# Designing a minibinder against a DUF4326 domain-containing protein

This site on a DUF4326 domain-containing protein poses a mixed chemical problem. Its loops and helices set positively charged arginine and lysine among aromatic rings, methionine and proline. A binder has to cover the nonpolar groups while offering partners to the polar groups that it strips of water.

Target sequence: MSETTVVNKYHKLPYDIYIGRGSKWGNPFSHMSNTKAQFKVDTREEAIEKYREWIMTQQHLLDSLHELEGKTLCCFCKPRACHGDVLIELINKKQKGGI

Starting binder, 88 residues: DNFREAFRKARTLPVEEAIDYVLKFMIAVLLEIEKMNVSERYKDMVHDLIHDMVMTLEATRSSRLKRRLLIQYLERFRELVKEVRANQ

Every structure and binding effect here comes from computation, with none measured in the laboratory. Target residues are always labelled as such, and all others belong to the binder.

Binder helices 2 and 3 face the target. On helix 2, D20 pairs with target K12, I27 meets target H11, and L30, L31 and E34 gather around target P79. Helix 3 runs from target R80, past target F76 and M32, to target Y10. Each mutant is made from the template, meaning the best design so far.

## E34→Q + K43→A

Q: What happens when E34→Q + K43→A removes two charges?

A: Predicted affinity decreases, and the starting design remains the template. E34 lies against target P79 and forms a salt bridge with target R80, which K43 also touches. The mutant cannot be placed reliably, but a neutral amide and a short alanine probably hold that arginine less well.

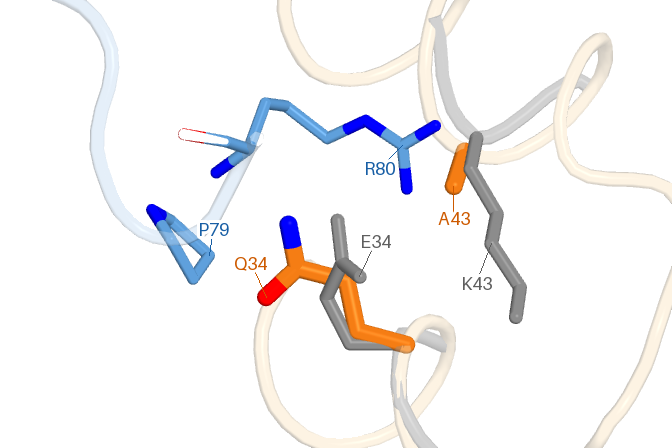
E34→Q + K43→A overlaid on the template's pose, with old side chains gray, new ones orange, and target P79 and R80 blue. Each close-up shows one of several predicted models, with close polar atoms joined by dashes; only those that persist from model to model count as bonds in the text.

## H51→S + E58→W

Q: How does helix 3 respond to H51→S + E58→W?

A: Computed binding goes down, so neither mutation is kept. H51 rests against target M32 and F76, while E58 only grazes target Y10. The new binding geometry is uncertain. Serine may leave a gap, or tryptophan may be hard to accommodate.

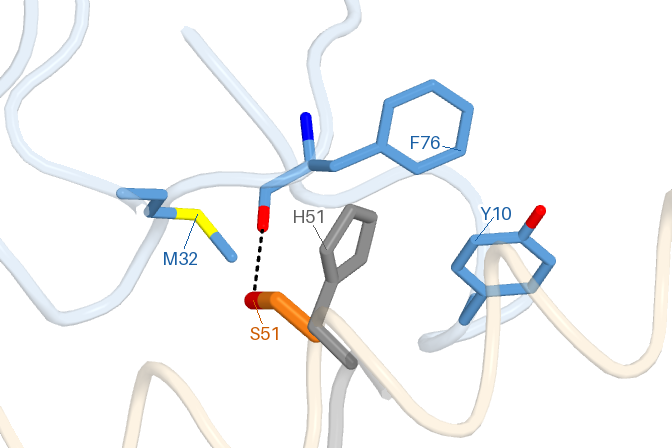
H51→S with target Y10, M32 and F76.

## D20→Y + H47→V + E58→N

Q: What follows from D20→Y + H47→V + E58→N?

A: The trio is predicted to be damaging and is dropped. In the template, H47 hydrogen-bonds to the backbone of target F76 and C77 and nestles against target C77 and R80. No dependable pose emerges for the mutant, but valine's side chain cannot make those bonds, nor can tyrosine replace D20's salt bridge to target K12.

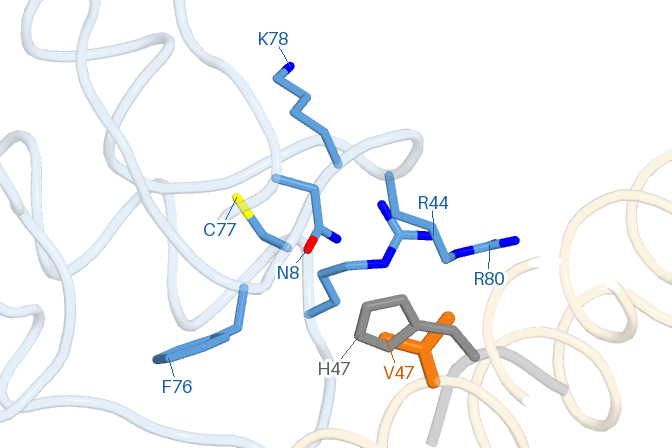
H47→V with target F76, C77, K78 and R80.

## D20→E + E58→R

Q: Does D20→E + E58→R alter predicted affinity?

A: It stays about the same, and the template is unchanged. Glutamate preserves the salt bridge to target K12, suggesting that either acid can serve there. R58 merely brushes target Y10 and F76, which may be why reversing this charge matters little.

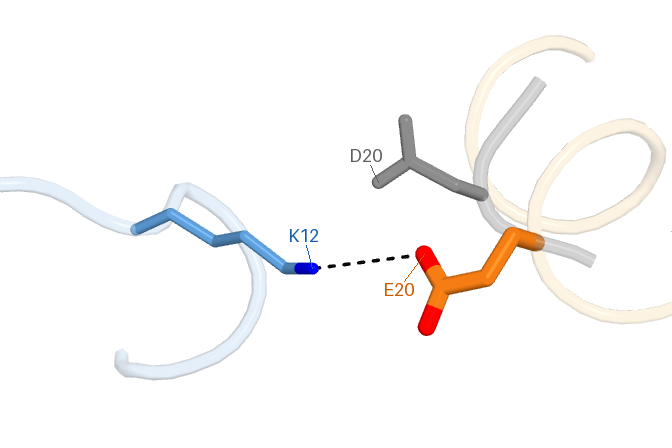
D20→E beside target K12.

## D48→S + H51→F

Q: What does D48→S + H51→F do in the middle of helix 3?

A: Predicted affinity decreases, and the pair is discarded. D48 hydrogen-bonds to target H31 and touches target M32, while H51 covers target M32 and F76. With the mutant's placement unresolved, one possibility is that this patch needs polar groups that serine and phenylalanine cannot match.

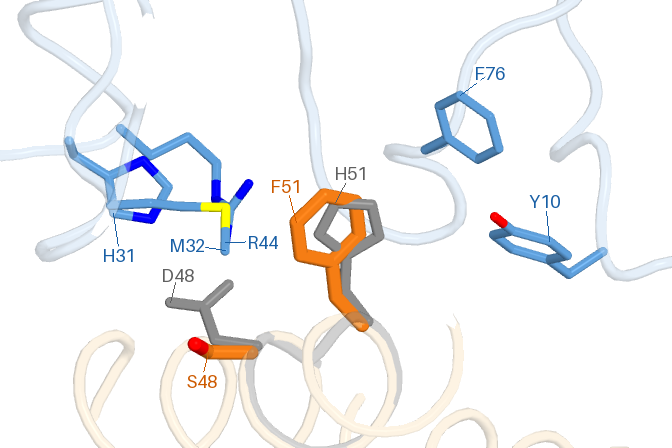
D48→S + H51→F overlaid on the template's pose near target H31, M32 and F76.

## K43→W + V54→M + M55→V

Q: How does K43→W + V54→M + M55→V fare?

A: Computed binding goes down, and the template stands. K43 contacts target R80, V54 contacts target Y10, and M55 scarcely reaches that tyrosine. A bulky tryptophan might crowd the arginine, but three mutations and an uncertain pose leave the cause open.

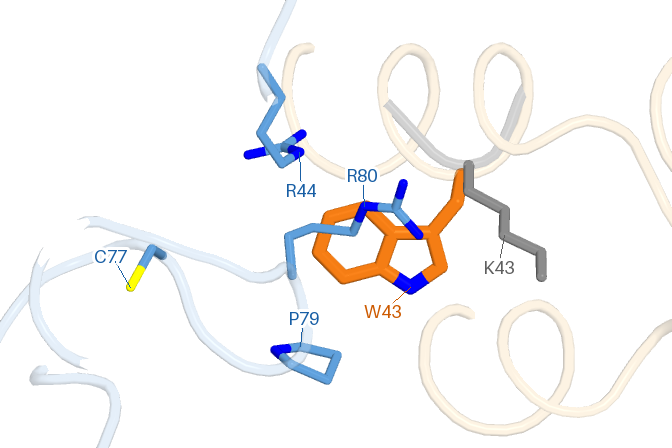
K43→W overlaid on the template's pose near target R44, C77, P79 and R80.

## V54→M + E79→R

Q: What is the effect of V54→M + E79→R?

A: Predicted affinity increases, and this mutant becomes the template. Methionine keeps valine's contact with target Y10, and E58 now settles against the same ring. A longer, flexible side chain may fit the aromatic surface better. R79, on helix 4, has no lasting target contact, though an indirect contribution cannot be excluded. The previous mutant's loss now looks less likely to stem from V54→M.

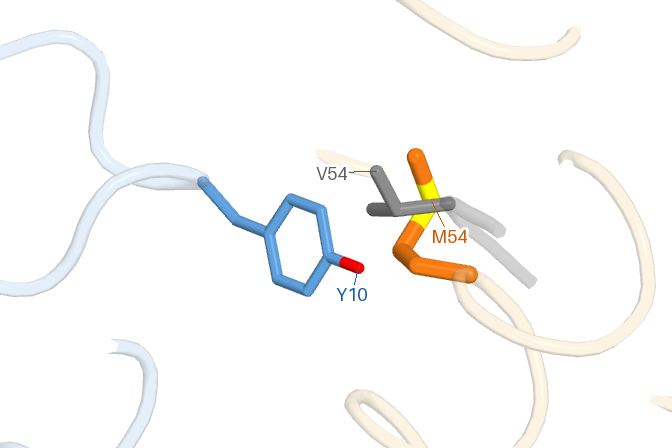
V54→M beside target Y10.

## E40→V + M54→L

Q: What comes of E40→V + M54→L, both on helix 3?

A: Computed binding goes down sharply, so E40 and M54 stay. E40 holds target R80 through a salt bridge and a backbone hydrogen bond. The mutant has no trustworthy pose, but valine lacks the charge for that bridge, and branched leucine may fit target Y10 less well than methionine.

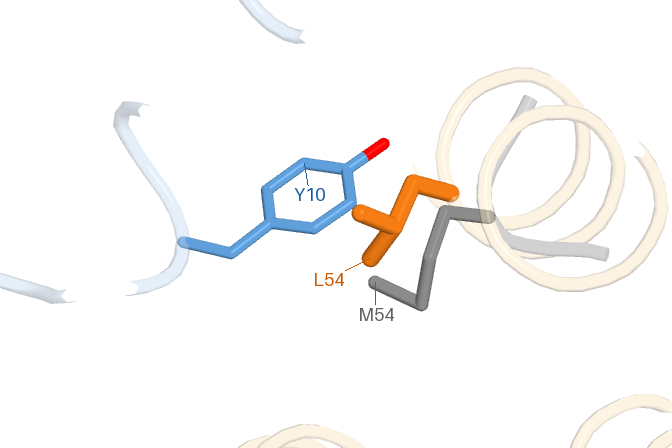
M54→L beside target Y10.

## K24→E + I27→D

Q: How does helix 2 take two new acids, K24→E + I27→D?

A: They are predicted to be damaging and are not kept. Position 24 has no stable target contact before or after. D27 trades isoleucine's packing against target H11 for a hydrogen bond. Elsewhere, packing is lost between E34 and target P79 and between E58 and target Y10, as is D52's hydrogen bond to target N34. The new bond may not repay these losses.

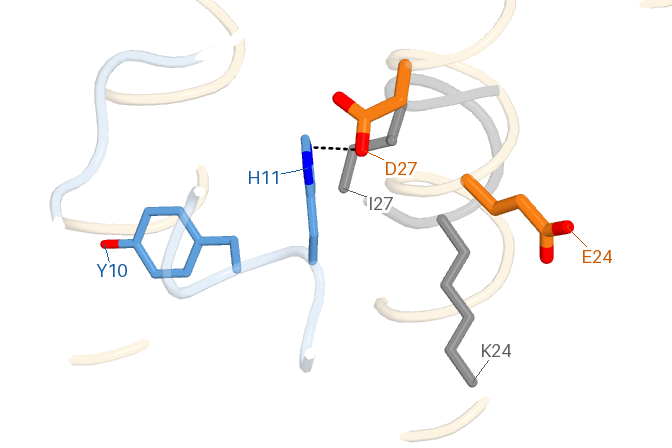
K24→E + I27→D with target Y10 and H11.

## E5→L + K24→E + L30→Q

Q: Where does E5→L + K24→E + L30→Q lead?

A: Computed binding goes up, and all three mutations join the template. Glutamine lies against target P79 as leucine does, perhaps with its amide better suited to nearby water. Neither L5, on helix 1, nor E24 steadily touches the target, so the contacts do not explain the gain. The presence of K24→E here points to I27→D as the likelier problem in the previous mutant.

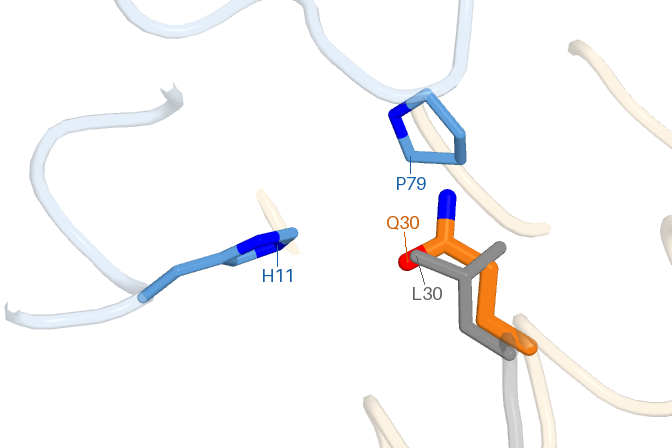
L30→Q with target H11 and P79.

## D1→S + D52→L

Q: What happens when D1→S + D52→L removes two acids?

A: Predicted affinity increases, and both mutations are carried forward. D52's hydrogen bond to target N34 gives way to a glancing leucine contact, while the first residue stays out of the interface. Losing a bond does not explain a gain. Possibly, pulling water away from the aspartate costs more than its bond returns, but neither mutation is tested alone.

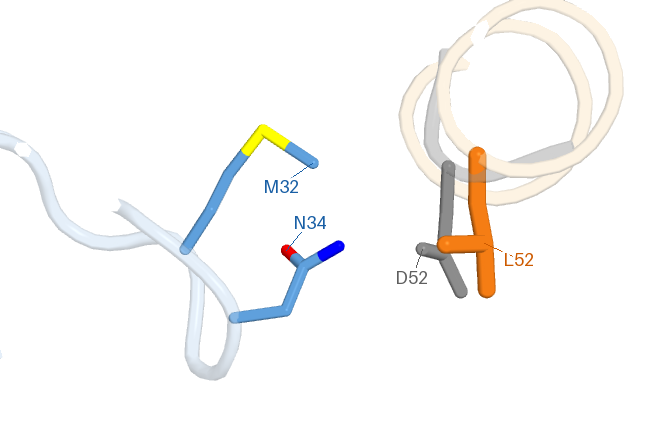
D52→L with target M32 and N34.

## M55→V + I71→K

Q: What difference does M55→V + I71→K make?

A: The pair is predicted to be tolerated, with little change, and the template stays as it is. M55 skims target Y10, M32 and N34, whereas valine skims only the tyrosine. Position 71, on helix 4, has no regular target partner. Both positions seem peripheral, although E40 now sits near the like charge of target E45.

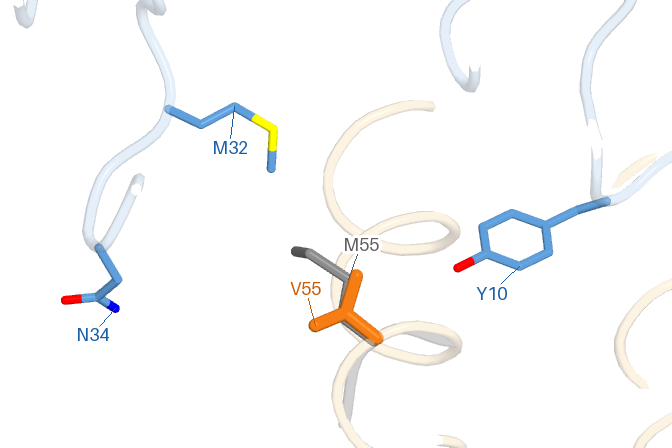
M55→V with target Y10, M32 and N34.

## Q30→M + L31→F + D48→H

Q: How does Q30→M + L31→F + D48→H compare with the template?

A: Predicted affinity decreases greatly, and the mutant is set aside. M30 and F31 still contact target P79, and F31 also reaches target H11. H48 rests on target M32 but lacks aspartate's hydrogen bond to target H31. That missing bond may outweigh the added packing, though the helix 2 mutations could also contribute.

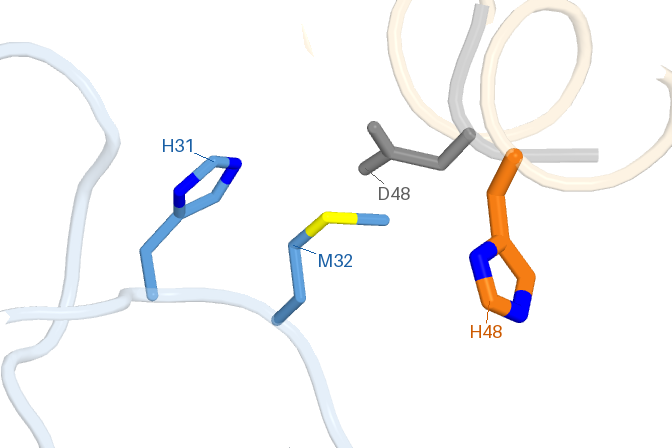
D48→H with target H31 and M32.

## E40→D + K43→Y + D44→E

Q: What results from E40→D + K43→Y + D44→E, early in helix 3?

A: Computed binding goes down steeply, leaving the template in place. E40, K43 and D44 all engage target R80, the acids through salt bridges, and D44 also pairs with target R44. The mutant's position is unclear. Both acids keep their charge, so altered reach or the replacement of lysine by tyrosine may be responsible.

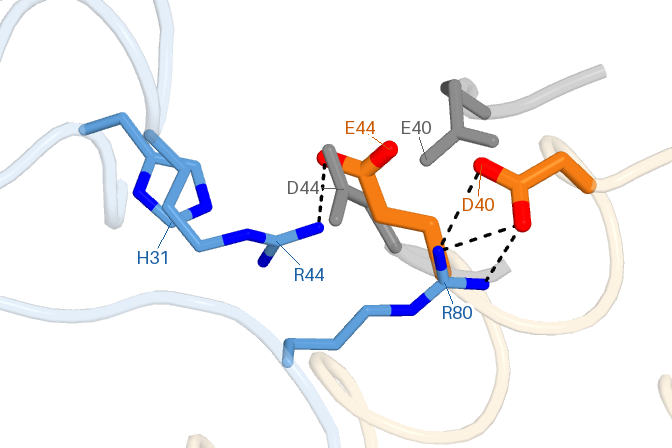
E40→D + D44→E with target H31, R44 and R80.

## K43→Q + H47→E + H51→V

Q: What about K43→Q + H47→E + H51→V?

A: This set is predicted to be severely damaging and is rejected. Between them, the two histidines contact target M32, F76, C77 and R80, with K43 also flanking the arginine. No reliable complex is obtained, but glutamate and valine probably reproduce neither the flat shape nor the bonding pattern of those rings.

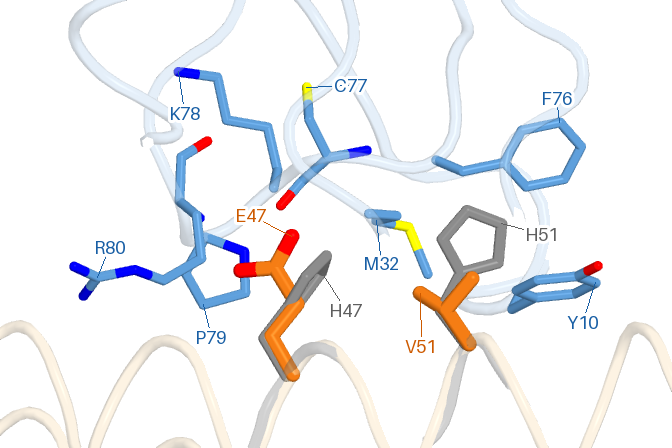
H47→E + H51→V overlaid on the template's pose near target M32, F76, C77 and R80.

## K43→Q + L52→R

Q: What follows when K43→Q + L52→R moves a positive charge along helix 3?

A: Predicted affinity decreases markedly, so K43 and L52 remain. Q43 keeps contact with target R80 and adds a hydrogen bond to it. R52 only grazes target M32, S33 and N34, and the hydrogen bond that the template's E58 makes to target Y10 disappears. These contacts hardly explain so large a drop, though an arginine without a good partner could be costly.

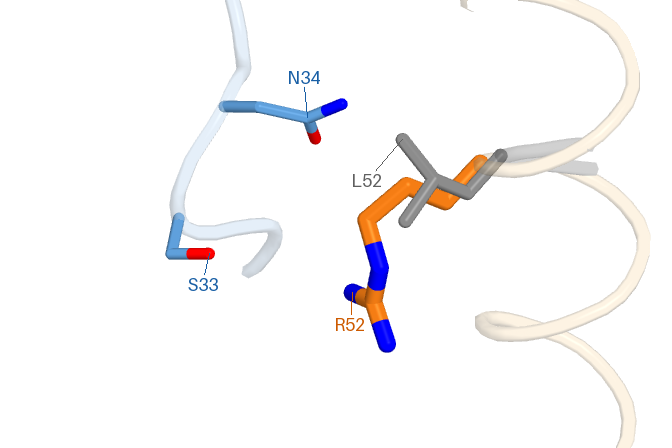
L52→R with target S33 and N34.

## Q30→W + H47→F

Q: How does the binder fare with Q30→W + H47→F?

A: Computed binding goes far down, and neither mutation is adopted. The mutant cannot be positioned with confidence. Phenylalanine keeps a ring at position 47 but lacks the nitrogens for bonding to the backbone of target F76 and C77. Tryptophan may also be too large for glutamine's place beside target P79.

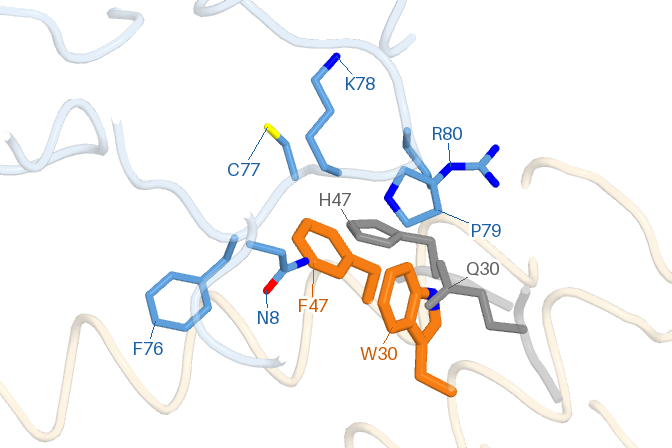
Q30→W + H47→F with target F76, C77, P79 and R80.

## H47→V + D48→S

Q: What do the neighboring mutations H47→V + D48→S bring?

A: Predicted affinity decreases sharply, and the template holds. V47 retains only the contact with target R80, losing the bonds to the backbone of target F76 and C77. S48 touches target M32 without bonding to target H31. I27 gains contact with target Y10, but D20's salt bridge, Q30's packing and E58's hydrogen bond all vanish. The original pair probably helps align the whole interface.

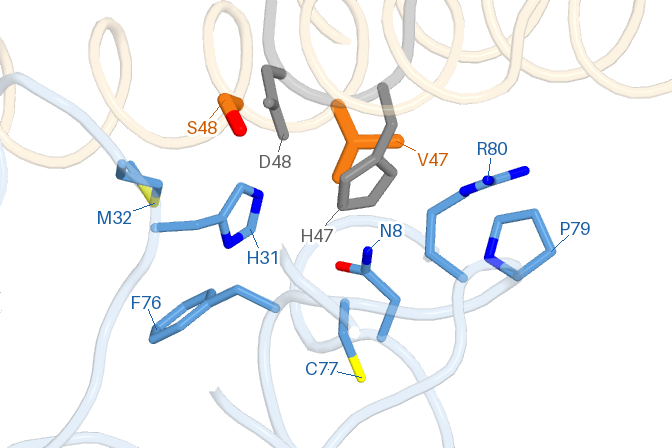
H47→V + D48→S with target H31, M32, F76, C77 and R80.

## Q30→A + K43→F + M54→Y

Q: What is the outcome of Q30→A + K43→F + M54→Y?

A: The combination is predicted to be highly damaging and is not retained. Q30, K43 and M54 lie against target P79, R80 and Y10, respectively. Alanine may cover too little and the rigid rings may crowd their partners, but without a credible pose this remains conjecture.

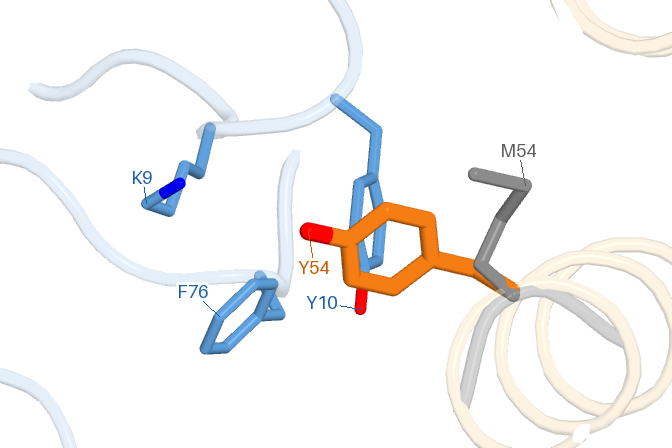
M54→Y overlaid on the template's pose near target K9, Y10 and F76.

## The final design

The best design carries D1→S + E5→L + K24→E + L30→Q + D52→L + V54→M + E79→R. Its predicted binding is far better than that of the starting design, and its interface is modelled with confidence.

Final sequence: SNFRLAFRKARTLPVEEAIDYVLEFMIAVQLEIEKMNVSERYKDMVHDLIHLMMMTLEATRSSRLKRRLLIQYLERFRRLVKEVRANQ

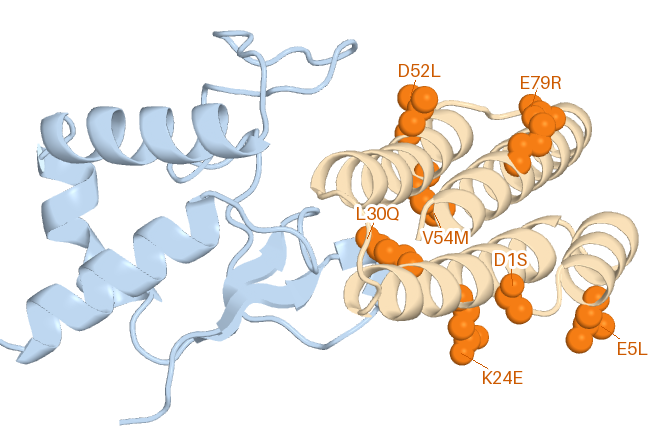
The final complex, with the target pale blue, the binder pale orange, and side chains that differ from the start as orange spheres.

## What this target wants from a binder

Every mutant combines mutations, so preferences at single positions are inferences. At the center of helix 3, the predictions favor specific polar side chains: H47 bonding to the backbone of target F76 and C77, D48 bonding to target H31, and H51 lying against target M32 and F76. Around target R80, they favor the acids E34, E40 and D44 with K43 alongside, and D44 also serves target R44.

On helix 2, the favored pattern is an acid at position 20 for target K12, nonpolar I27 for target H11, and medium-sized Q30 and L31 for target P79. Target Y10 is met by flexible M54, with L23 and a hydrogen-bonding E58 completing that patch. At position 52, leucine appears preferable to either charged residue tried.

The predictions argue against replacing K43, H47, D48 or H51, since computed binding goes down in every mutant that does so. They also discourage neutralizing the acids around target R80, putting an acid at position 27, and adding large aromatic side chains to the binding face. Their gains come with mutations at the edges of the interface or outside it, while the polar center stays intact.